Mutating a minibinder against a peptidase A2 domain-containing protein

The target is a peptidase A2 domain-containing protein from Leptolyngbyaceae.

Target sequence: MSSKSIYRLQRYGTLFILRAVVMGETEDSRVLRLLVDTGSSFTVLSATILREIGCQADLSTRKISIMAAGGMIQAPTLQVPSFHCLGQQVENFRAIALDLPFNPLVNGLLGVDFLDRCGAVIDIKKSEIRVQPE

Starting binder sequence: DERFEVDYRESDDFYYRISFYRDDDGRYVIIIHFRIRDNRNSDNEFLRRFRGLEARIEFRAPARNPEEAVDIAQLELYRFLARLLLSA

A model of the two together, with the target as the first chain:
């Protein structure tokens, strides 16, 4: 259980990156660098990385429906057995599982689904994020 | 004002170019042109879905040096592509 409530973000212009740890069913783990994105309702992670740590694509894969201009579209998701970020450890965290066509410094986006869960307050001037302690 | 340009071929199906220069306010004007080849057999789901897409993105950012401007551009492109899927 973490007592830390303030986490420093790595700044690139007006963009912020932080680190998370994902652990799959085989106890393999990976450190991910995520772009903090309050404009995304959903956290997005590399499908390839999730598969490499043993996330069970056949059992945990489902699609969510997203309303778009031309109607509903489906996005694949996977359940991540352990997702650790900002001092919070979430079991069976469901994220959108996508391989974008390149990986510049980051392996995904940290979305409002996680930020809301931890009661995040982003201090843009200080490049910090305050969360509710576990 | 000196203009920089760098090209990236991430795969046979995905190419982009970053151009940037400093504006009168000392910020970087960053222009990204990307192209997804029309290949319905691409091994990447995103590239299959948006095959044939070509787009140009322009924005301004405070960067300390040209290397950081490139990093910012790549991160903005990443965010744009992710949001394109989620918003489409």
């Amino acid at each position: 259980m973490s007592s830390k409530s303030i986490y420093r973000l790595q700044r690139y212009g007006t963009l912020f990156i932080l680190r998370a740890v994902v652990m799959g069913e085989t106890e393999d783990s990976r450190v991910l660098r995520l772009l903090v994105d309050t404009g995304s309702s959903f956290t997005v992670l590399s499908a390839t990385i999730l598969r490499e740590i043993g996330c069970q694509a056949d059992l945990s894969t489902r699609k969510i429906s997203i309303m778009a201009a031309g109607g509903m579209i489906q996005a694949p998701t996977l359940q991540v057995p352990s997702f650790h970020c900002l001092g919070q450890q979430v079991e069976n965290f469901r994220a959108i599982a996508l391989d974008l066509p390149f990986n510049p410094l980051v392996n995904g986006l940290l979305g409002v689904d996680f930020l809301d869960r931890c009661g995040a307050v982003i201090d843009i001037k200080k490049s910090e994020i305050r969360v509710q302690p576990e | 004002d000196e203009r920089f340009e760098v090209d990236y071929r991430e795969s046979d199906d995905f190419y982009y170019r970053i151009s940037f220069y400093r504006d009168d306010d000392g910020r970087y004007v960053i222009i990204i042109h990307f192209r997804i080849r029309d290949n319905r057999n691409s091994d990447n789901e995103f590239l299959r879905r948006f095959r044939g897409l070509e787009a140009r993105i322009e924005f301004r950012a405070p960067a300390r040096n040209p290397e950081e401007a490139v990093d910012i551009a790549q991160l903005e492109l990443y965010r744009f592509l992710a949001r394109l899927l989620l918003s489409a």

All structures and binding outcomes here are computed predictions rather than measurements.

Candidate 1. Is the variant with Leu77 to Tyr and Leu85 to Val, both in the binder's second helix, predicted to bind more strongly? Result: No, it is predicted to bind more weakly, so the starting design remains the reference, the best design so far. Tyr77 loses leucine's contact with target Phe102, as do binder Phe14 and Tyr16, while Val85 keeps target Leu98 and adds Ile73. Disturbed packing around target Phe102 may be the cost, but the mutations are not separated.

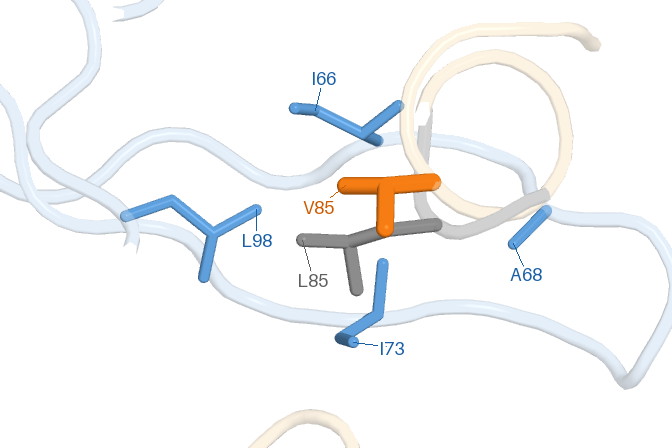
Binder Leu85 to Val near target Ile66, Ala68, Ile73 and Leu98, with the old side chain gray, the new one orange and target residues blue. Only one of the repeated predictions is pictured each time, with dashes for its possible hydrogen bonds; the description keeps to bonds found in a majority of the models.

Candidate 2. Following Leu85 to Tyr in the second helix, how does the binder compare with the reference? Result: It is predicted to bind better, and Tyr85 is carried forward. Both side chains lie against target Leu98, so no new partner explains the gain. The broader aromatic ring may cover that hydrophobic side chain more fully.

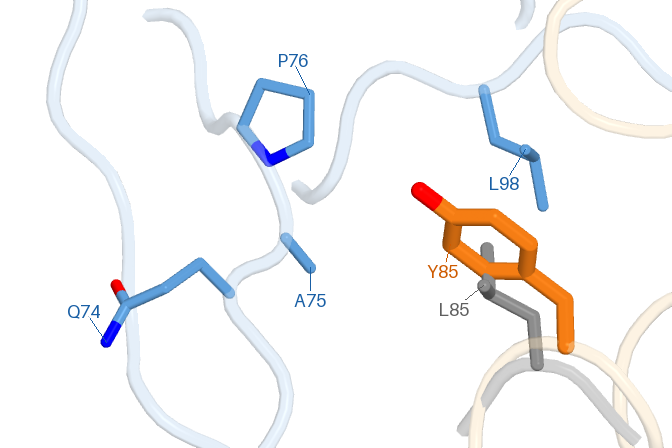
Binder Leu85 to Tyr, with target Gln74, Ala75, Pro76 and Leu98.

Candidate 3. Should I prioritize Leu77 to Phe, in the second helix, when choosing which binders to make? Result: No particular reason; predicted binding is about the same, and the reference keeps Leu77. Leucine and phenylalanine both rest against target Phe102. Either hydrophobic side chain seems to serve, with no evident reward for pairing aromatic rings.

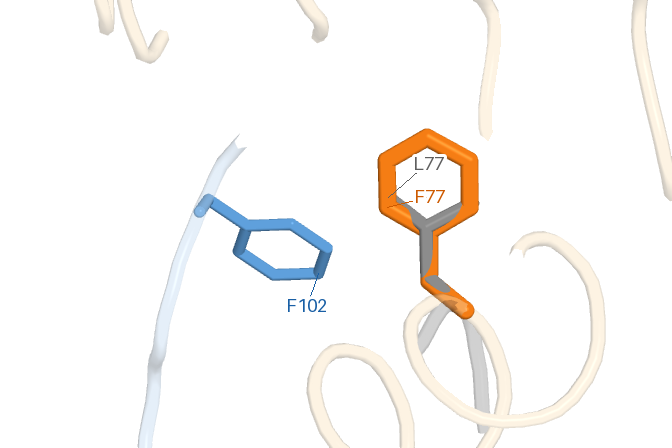
Binder Leu77 to Phe beside target Phe102.

Candidate 4. Tighter or looser binding after Phe46 to Thr in the binder's first helix and Leu81 to Trp in its second? Result: Looser, by prediction, and neither is kept. Phe46 covers target Leu100 and Pro101, whereas the small, polar threonine finds no lasting contact. Trp81 retains leucine's partners, target Leu100, Pro101 and Phe102. Losing the phenyl ring is a plausible cause, though the bulk of tryptophan could also matter.

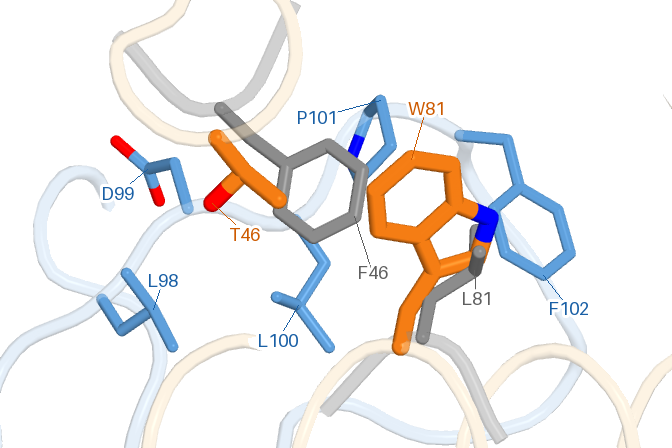
Binder Leu81 to Trp and Phe46 to Thr, with the target stretch from Leu98 to Phe102.

Candidate 5. Could you tell me whether the binder with Pro62 to Ala in a loop and Ser87 to Ala in the second helix is expected to keep, gain or lose binding? Result: It is expected to keep it, and the reference stands. Pro62 sits against target Gly13 and Thr14, while alanine only grazes Gly13. Binder position 87 skims the target loop around Ala68 with either side chain, suggesting that both sites contribute little.

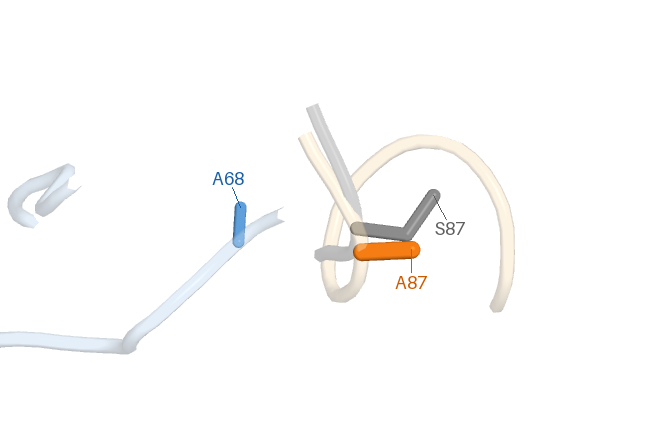
Binder Ser87 to Ala beside target Ala68.

Candidate 6. Could you say whether Ile72 to Glu with Arg79 to Asn, both in the binder's second helix, is a favourable change? Result: No, it is predicted to be strongly unfavourable and is dropped. Glu72 keeps target Tyr12 but loses Gly13, and Asn79 keeps target Leu35 but no longer reaches Asp37. The pair puts a charge at a hydrophobic contact and removes a positive charge beside an acid; either could be costly.

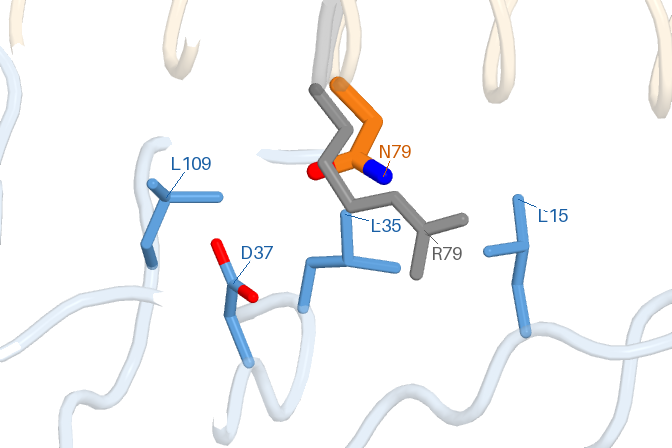
Binder Arg79 to Asn, with target Leu15, Leu35, Asp37 and Leu109.

Candidate 7. Is the variant with Ala82 to Val and Arg83 to His, neighbours in the binder's second helix, predicted to bind more strongly? Result: Yes, stronger binding is predicted, and both mutations join the reference. Alanine only brushes target Leu100 and Leu109, while valine settles against both and reaches target Val44. His83 replaces arginine's salt bridge to target Asp37 with a hydrogen bond. Better filling of a hydrophobic hollow is a reasonable explanation, but neither mutation is tested alone.

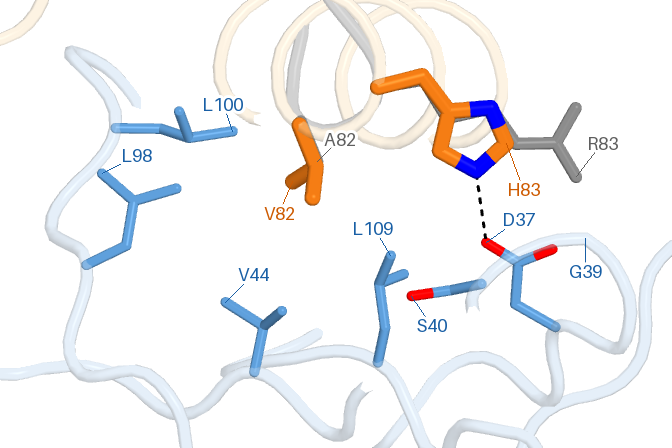
Binder Ala82 to Val and Arg83 to His, with target Asp37, Val44, Leu100 and Leu109 among the residues drawn.

Candidate 8. Following Leu81 to Ile in the second helix, how does the binder compare with the reference? Result: It is predicted to bind worse, so Leu81 stays. Isoleucine still meets target Leu100, Pro101 and Phe102, but binder Phe46 loses contact with target Leu100. Branching closer to the backbone may upset the local fit, and it generally suits a helix less well.

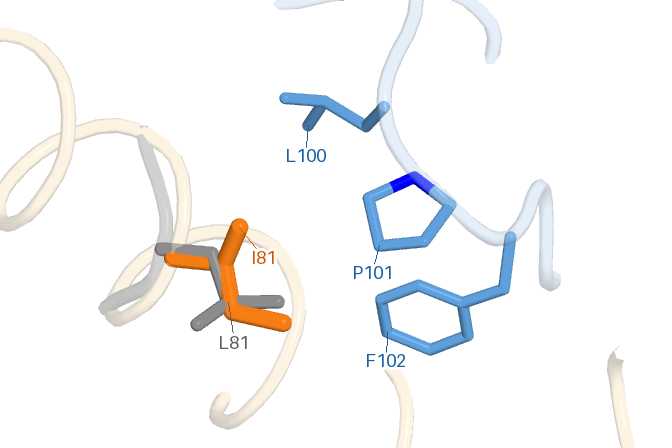
Binder Leu81 to Ile, with target Leu100, Pro101 and Phe102.

Candidate 9. Should I prioritize Ala61 to Thr, in the binder's fourth strand? Result: No particular reason; computed binding is essentially unchanged, and Ala61 stays. Alanine has no consistent target contact, and threonine only skims target Gly13 and Thr14. Elsewhere, binder Val82 gains target Leu98 and binder Asn44 loses its hydrogen bond to the backbone of target Asp99, with no evident net effect.

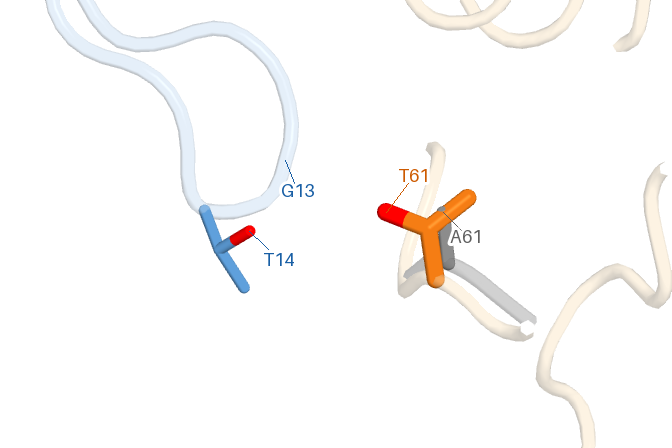
Binder Ala61 to Thr near target Gly13 and Thr14.

Candidate 10. Tighter or looser binding after Phe14 to Ile in the binder's second strand and Tyr78 to Val in its second helix? Result: Much looser, by prediction, and both are discarded. Tyr78 spans target Leu100, Phe102, Pro104, Val106, Gly108 and Leu109 and hydrogen bonds to the Gly108 backbone. Valine keeps only target Leu100, Phe102 and Pro104, while Ile14 holds target Pro101 but loses Phe102. Both smaller side chains probably leave hydrophobic surface uncovered.

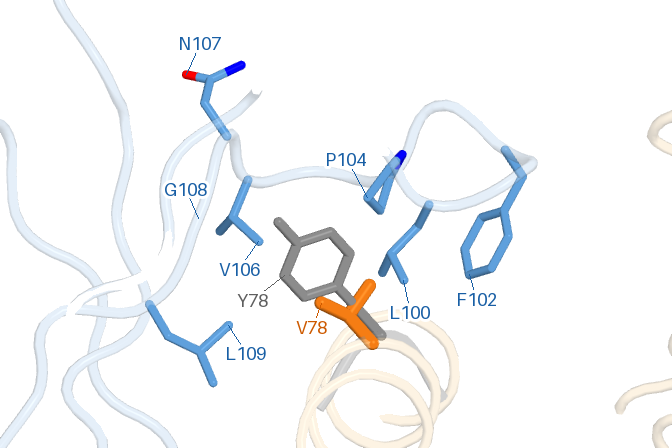
Binder Tyr78 to Val, with target residues including Leu100, Phe102, Pro104, Val106, Gly108 and Leu109.

Candidate 11. May I ask whether Glu10 to Gly, in the binder's first strand, is expected to keep, gain or lose binding? Result: It is expected to keep it, and the reference is unchanged. Glutamate leans on target Phe102, whereas glycine makes only glancing contact there, and binder Phe46 and Leu81 lose target Pro101. The glutamate side chain therefore seems dispensable.

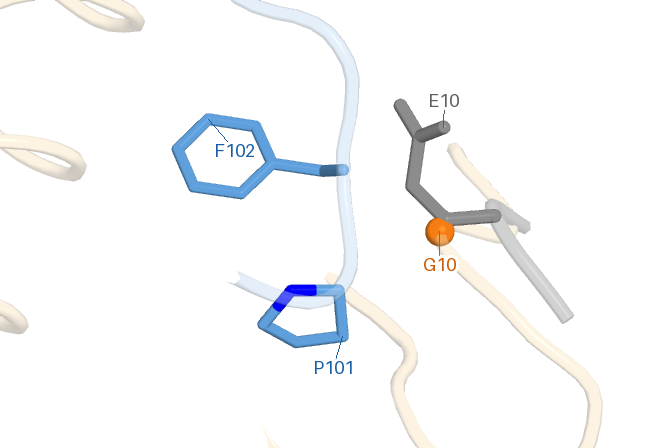
Binder Glu10 to Gly near target Pro101 and Phe102.

Candidate 12. Would you say that Tyr78 to Phe, in the binder's second helix, is a favourable change? Result: It is predicted to be neutral, and Tyr78 stays. Phenylalanine keeps all of tyrosine's packing partners but lacks the hydroxyl that bonds to the backbone of target Gly108. The bond from binder Asn44 to target Asp99 also goes, while binder Val82 gains target Leu98. The ring appears to matter more than either hydrogen bond.

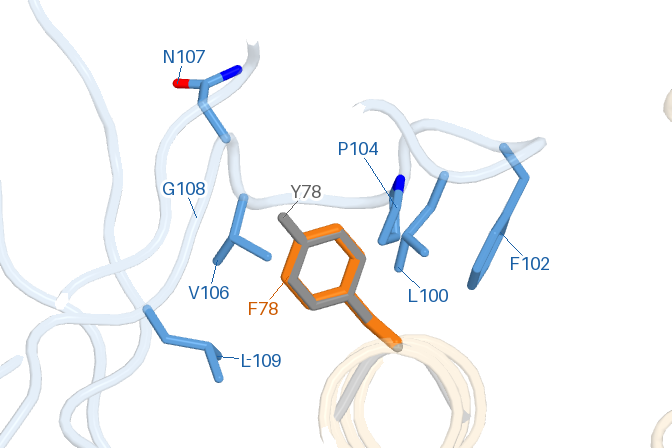
Binder Tyr78 to Phe, with target Leu100, Phe102, Pro104 and Val106 through Leu109.

Candidate 13. Is the variant with Leu77 to Asp and Tyr85 to Ile, both in the binder's second helix, predicted to bind more strongly? Result: No, far weaker binding is predicted, and neither is kept. Asp77 hardly reaches target Phe102, binder Glu10 loses that ring, and binder Phe14 loses target Pro101. Ile85 keeps target Leu98 and adds Ile66, and new hydrogen bonds form elsewhere, to target Gly13 and Gly70. These gains are presumably outweighed by a short acid beside a hydrophobic ring, the loss of binder Tyr85, or both.

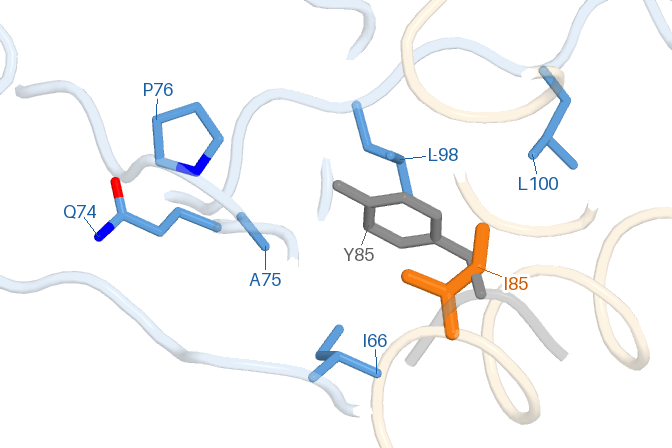
Binder Tyr85 to Ile, with target residues including Ile66, Pro76, Leu98 and Leu100.

Candidate 14. Following Arg64 to Asn in a loop and Glu76 to Ala in the second helix, how does the binder compare with the reference? Result: It is predicted to bind comparably, and the reference stands. Binder position 64 has no stable target contact before or after. Glu76 lies against target Leu15, which alanine scarcely reaches, so this pairing of an acid with a hydrophobic side chain seems to be worth little.

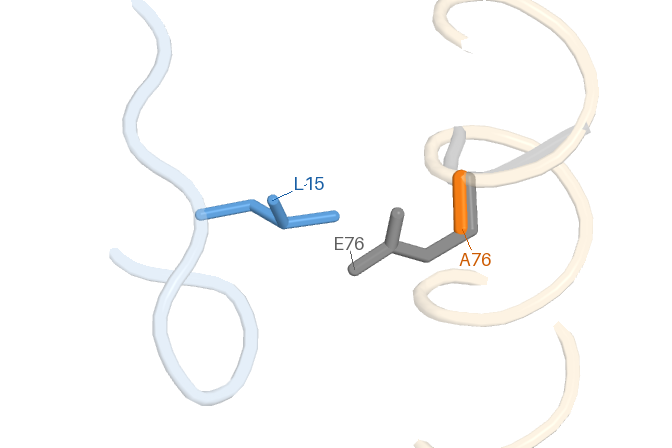
Binder Glu76 to Ala beside target Leu15.

Candidate 15. Should I prioritize a binder with Phe14 to Arg in the second strand and Leu77 to Arg in the second helix? Result: No, deprioritize it; predicted binding falls sharply, and the reference stands. Arg14 still meets target Pro101 and Phe102, and Arg77 still meets Phe102, but binder Tyr78 loses target Phe102 and binder Leu81 loses target Pro101. Positive charges crowded around a nonpolar loop are probably poor substitutes for hydrophobic side chains, even when they touch the same residues.

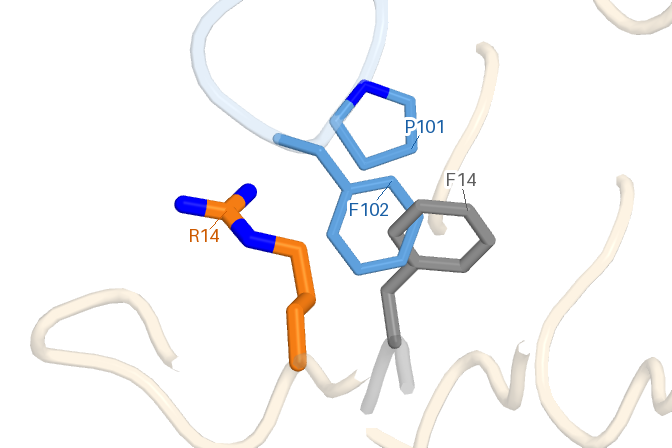
Binder Phe14 to Arg, with target Pro101 and Phe102.

Candidate 16. Tighter or looser binding after Tyr78 to Ile in the binder's second helix? Result: Looser, as modelled, so Tyr78 stays. Isoleucine retains target Leu100, Phe102, Pro104 and Val106 but loses Gly108, including the hydrogen bond, and Leu109. Since phenylalanine manages without that bond, the likely shortfall is the reach and flat face of the ring.

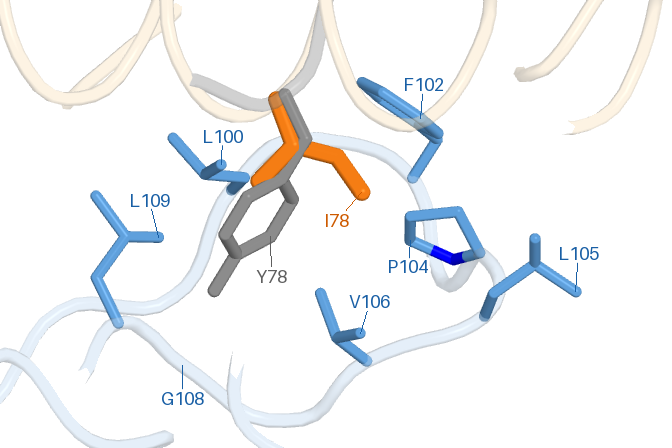
Binder Tyr78 to Ile, with target residues including Leu100, Phe102, Val106, Gly108 and Leu109.

Candidate 17. Could you tell me whether the binder with Glu10 to Ala in the first strand and Leu47 to Phe in the first helix is expected to keep, gain or lose binding? Result: It is expected to lose some, and neither is kept. Ala10 still meets target Phe102 and Phe47 still meets target Pro101, but binder Phe46 and Leu81 lose that proline. The same losses are tolerated in candidate 11, so they do not explain the outcome. Crowding by the larger Phe47 is possible but unproven.

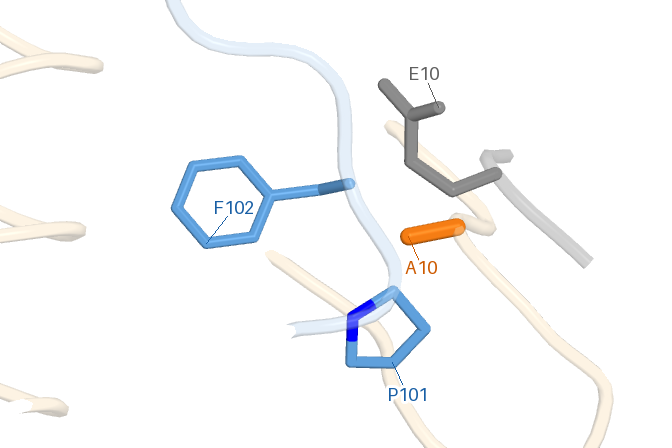
Binder Glu10 to Ala near target Pro101 and Phe102.

Candidate 18. Could you say whether Val82 to Tyr, in the binder's second helix, is a favourable change? Result: No, it is predicted to be unfavourable, and Val82 stays. Tyrosine keeps target Val44 and Leu109 and gains a hydrogen bond to target Ser40, but gives up target Leu100. The site seems to suit a compact hydrophobic side chain better than a long ring with a polar tip.

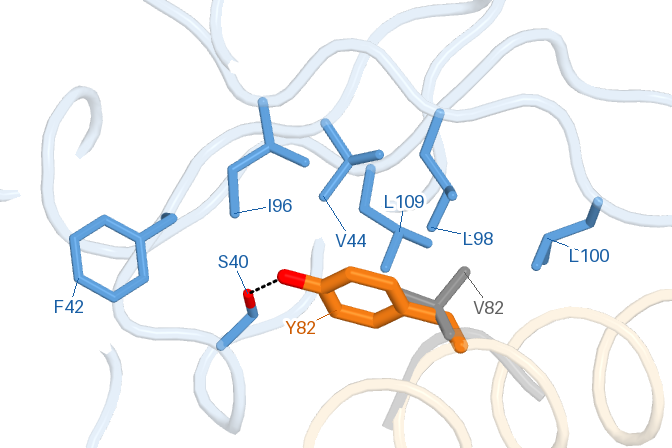
Binder Val82 to Tyr, with target residues including Ser40, Val44, Leu100 and Leu109.

Candidate 19. Is the variant with Phe46 to Thr in the binder's first helix and Tyr85 to Leu in its second predicted to bind more strongly? Result: No, weaker binding is predicted, and the reference stands. Thr46 trades firm contact with target Leu100 and Pro101 for a light touch on Asp99 and Leu100, and binder Leu81 loses target Phe102. Leu85 still meets target Leu98 but undoes the helpful mutation of candidate 2, so both changes may contribute.

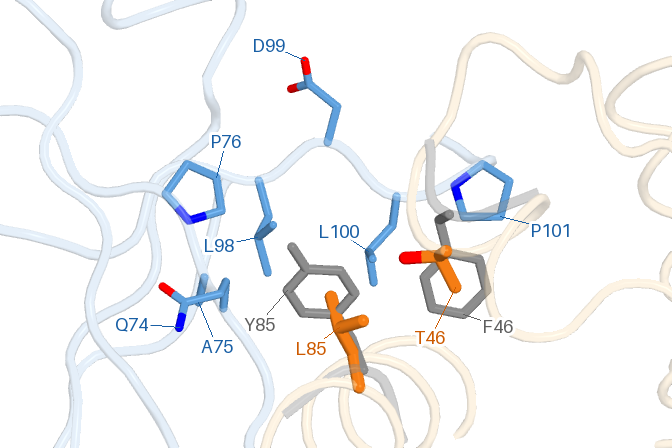
Binder Tyr85 to Leu and Phe46 to Thr, with target Gln74 through Pro76 and Leu98 through Pro101.

The best design overall is candidate 7, which carries Ala82 to Val, Arg83 to His and Leu85 to Tyr. It is predicted to bind far better than the starting design, and its interface is modelled with confidence.

Final binder sequence: DERFEVDYRESDDFYYRISFYRDDDGRYVIIIHFRIRDNRNSDNEFLRRFRGLEARIEFRAPARNPEEAVDIAQLELYRFLVHLYLSA

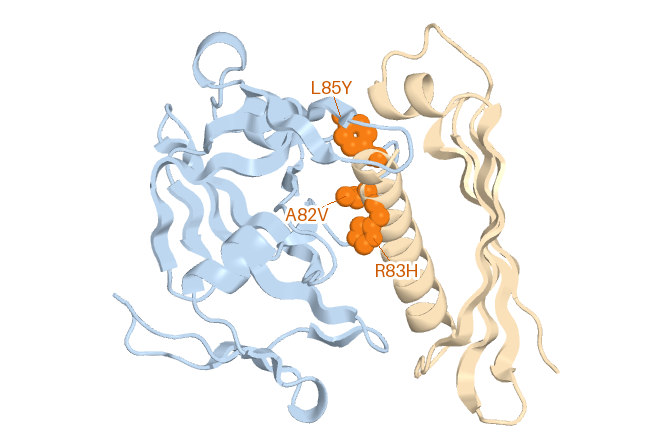
The whole final complex, with the target pale blue, the binder pale orange and the side chains that differ from the start as orange spheres.

What does this target want from a binder? The predictions favour a helix that lays well-fitted hydrophobic side chains along the target stretch from Leu98 to Leu109. On the binder, that means an aromatic ring at 78, either Tyr or Phe, with Leu rather than Ile at 81, Leu or Phe at 77, and Tyr rather than Leu at 85. Compact Val82, facing target Val44, Leu100 and Leu109, is favoured together with His83, which hydrogen bonds to target Asp37. Keeping binder Phe14, Phe46, Leu47, Ile72 and Arg79 also looks prudent, though that evidence comes only from paired mutations.

The predictions disfavour a smaller aliphatic side chain at binder position 78, a bulky tyrosine at 82, and combinations that put charge at 14 or 77, beside target Pro101 and Phe102. Binder positions 10, 61, 62, 64, 76 and 87 each accept a mutation with little predicted effect. Across these candidates, predicted binding seems to depend more on hydrophobic fit than on any single hydrogen bond.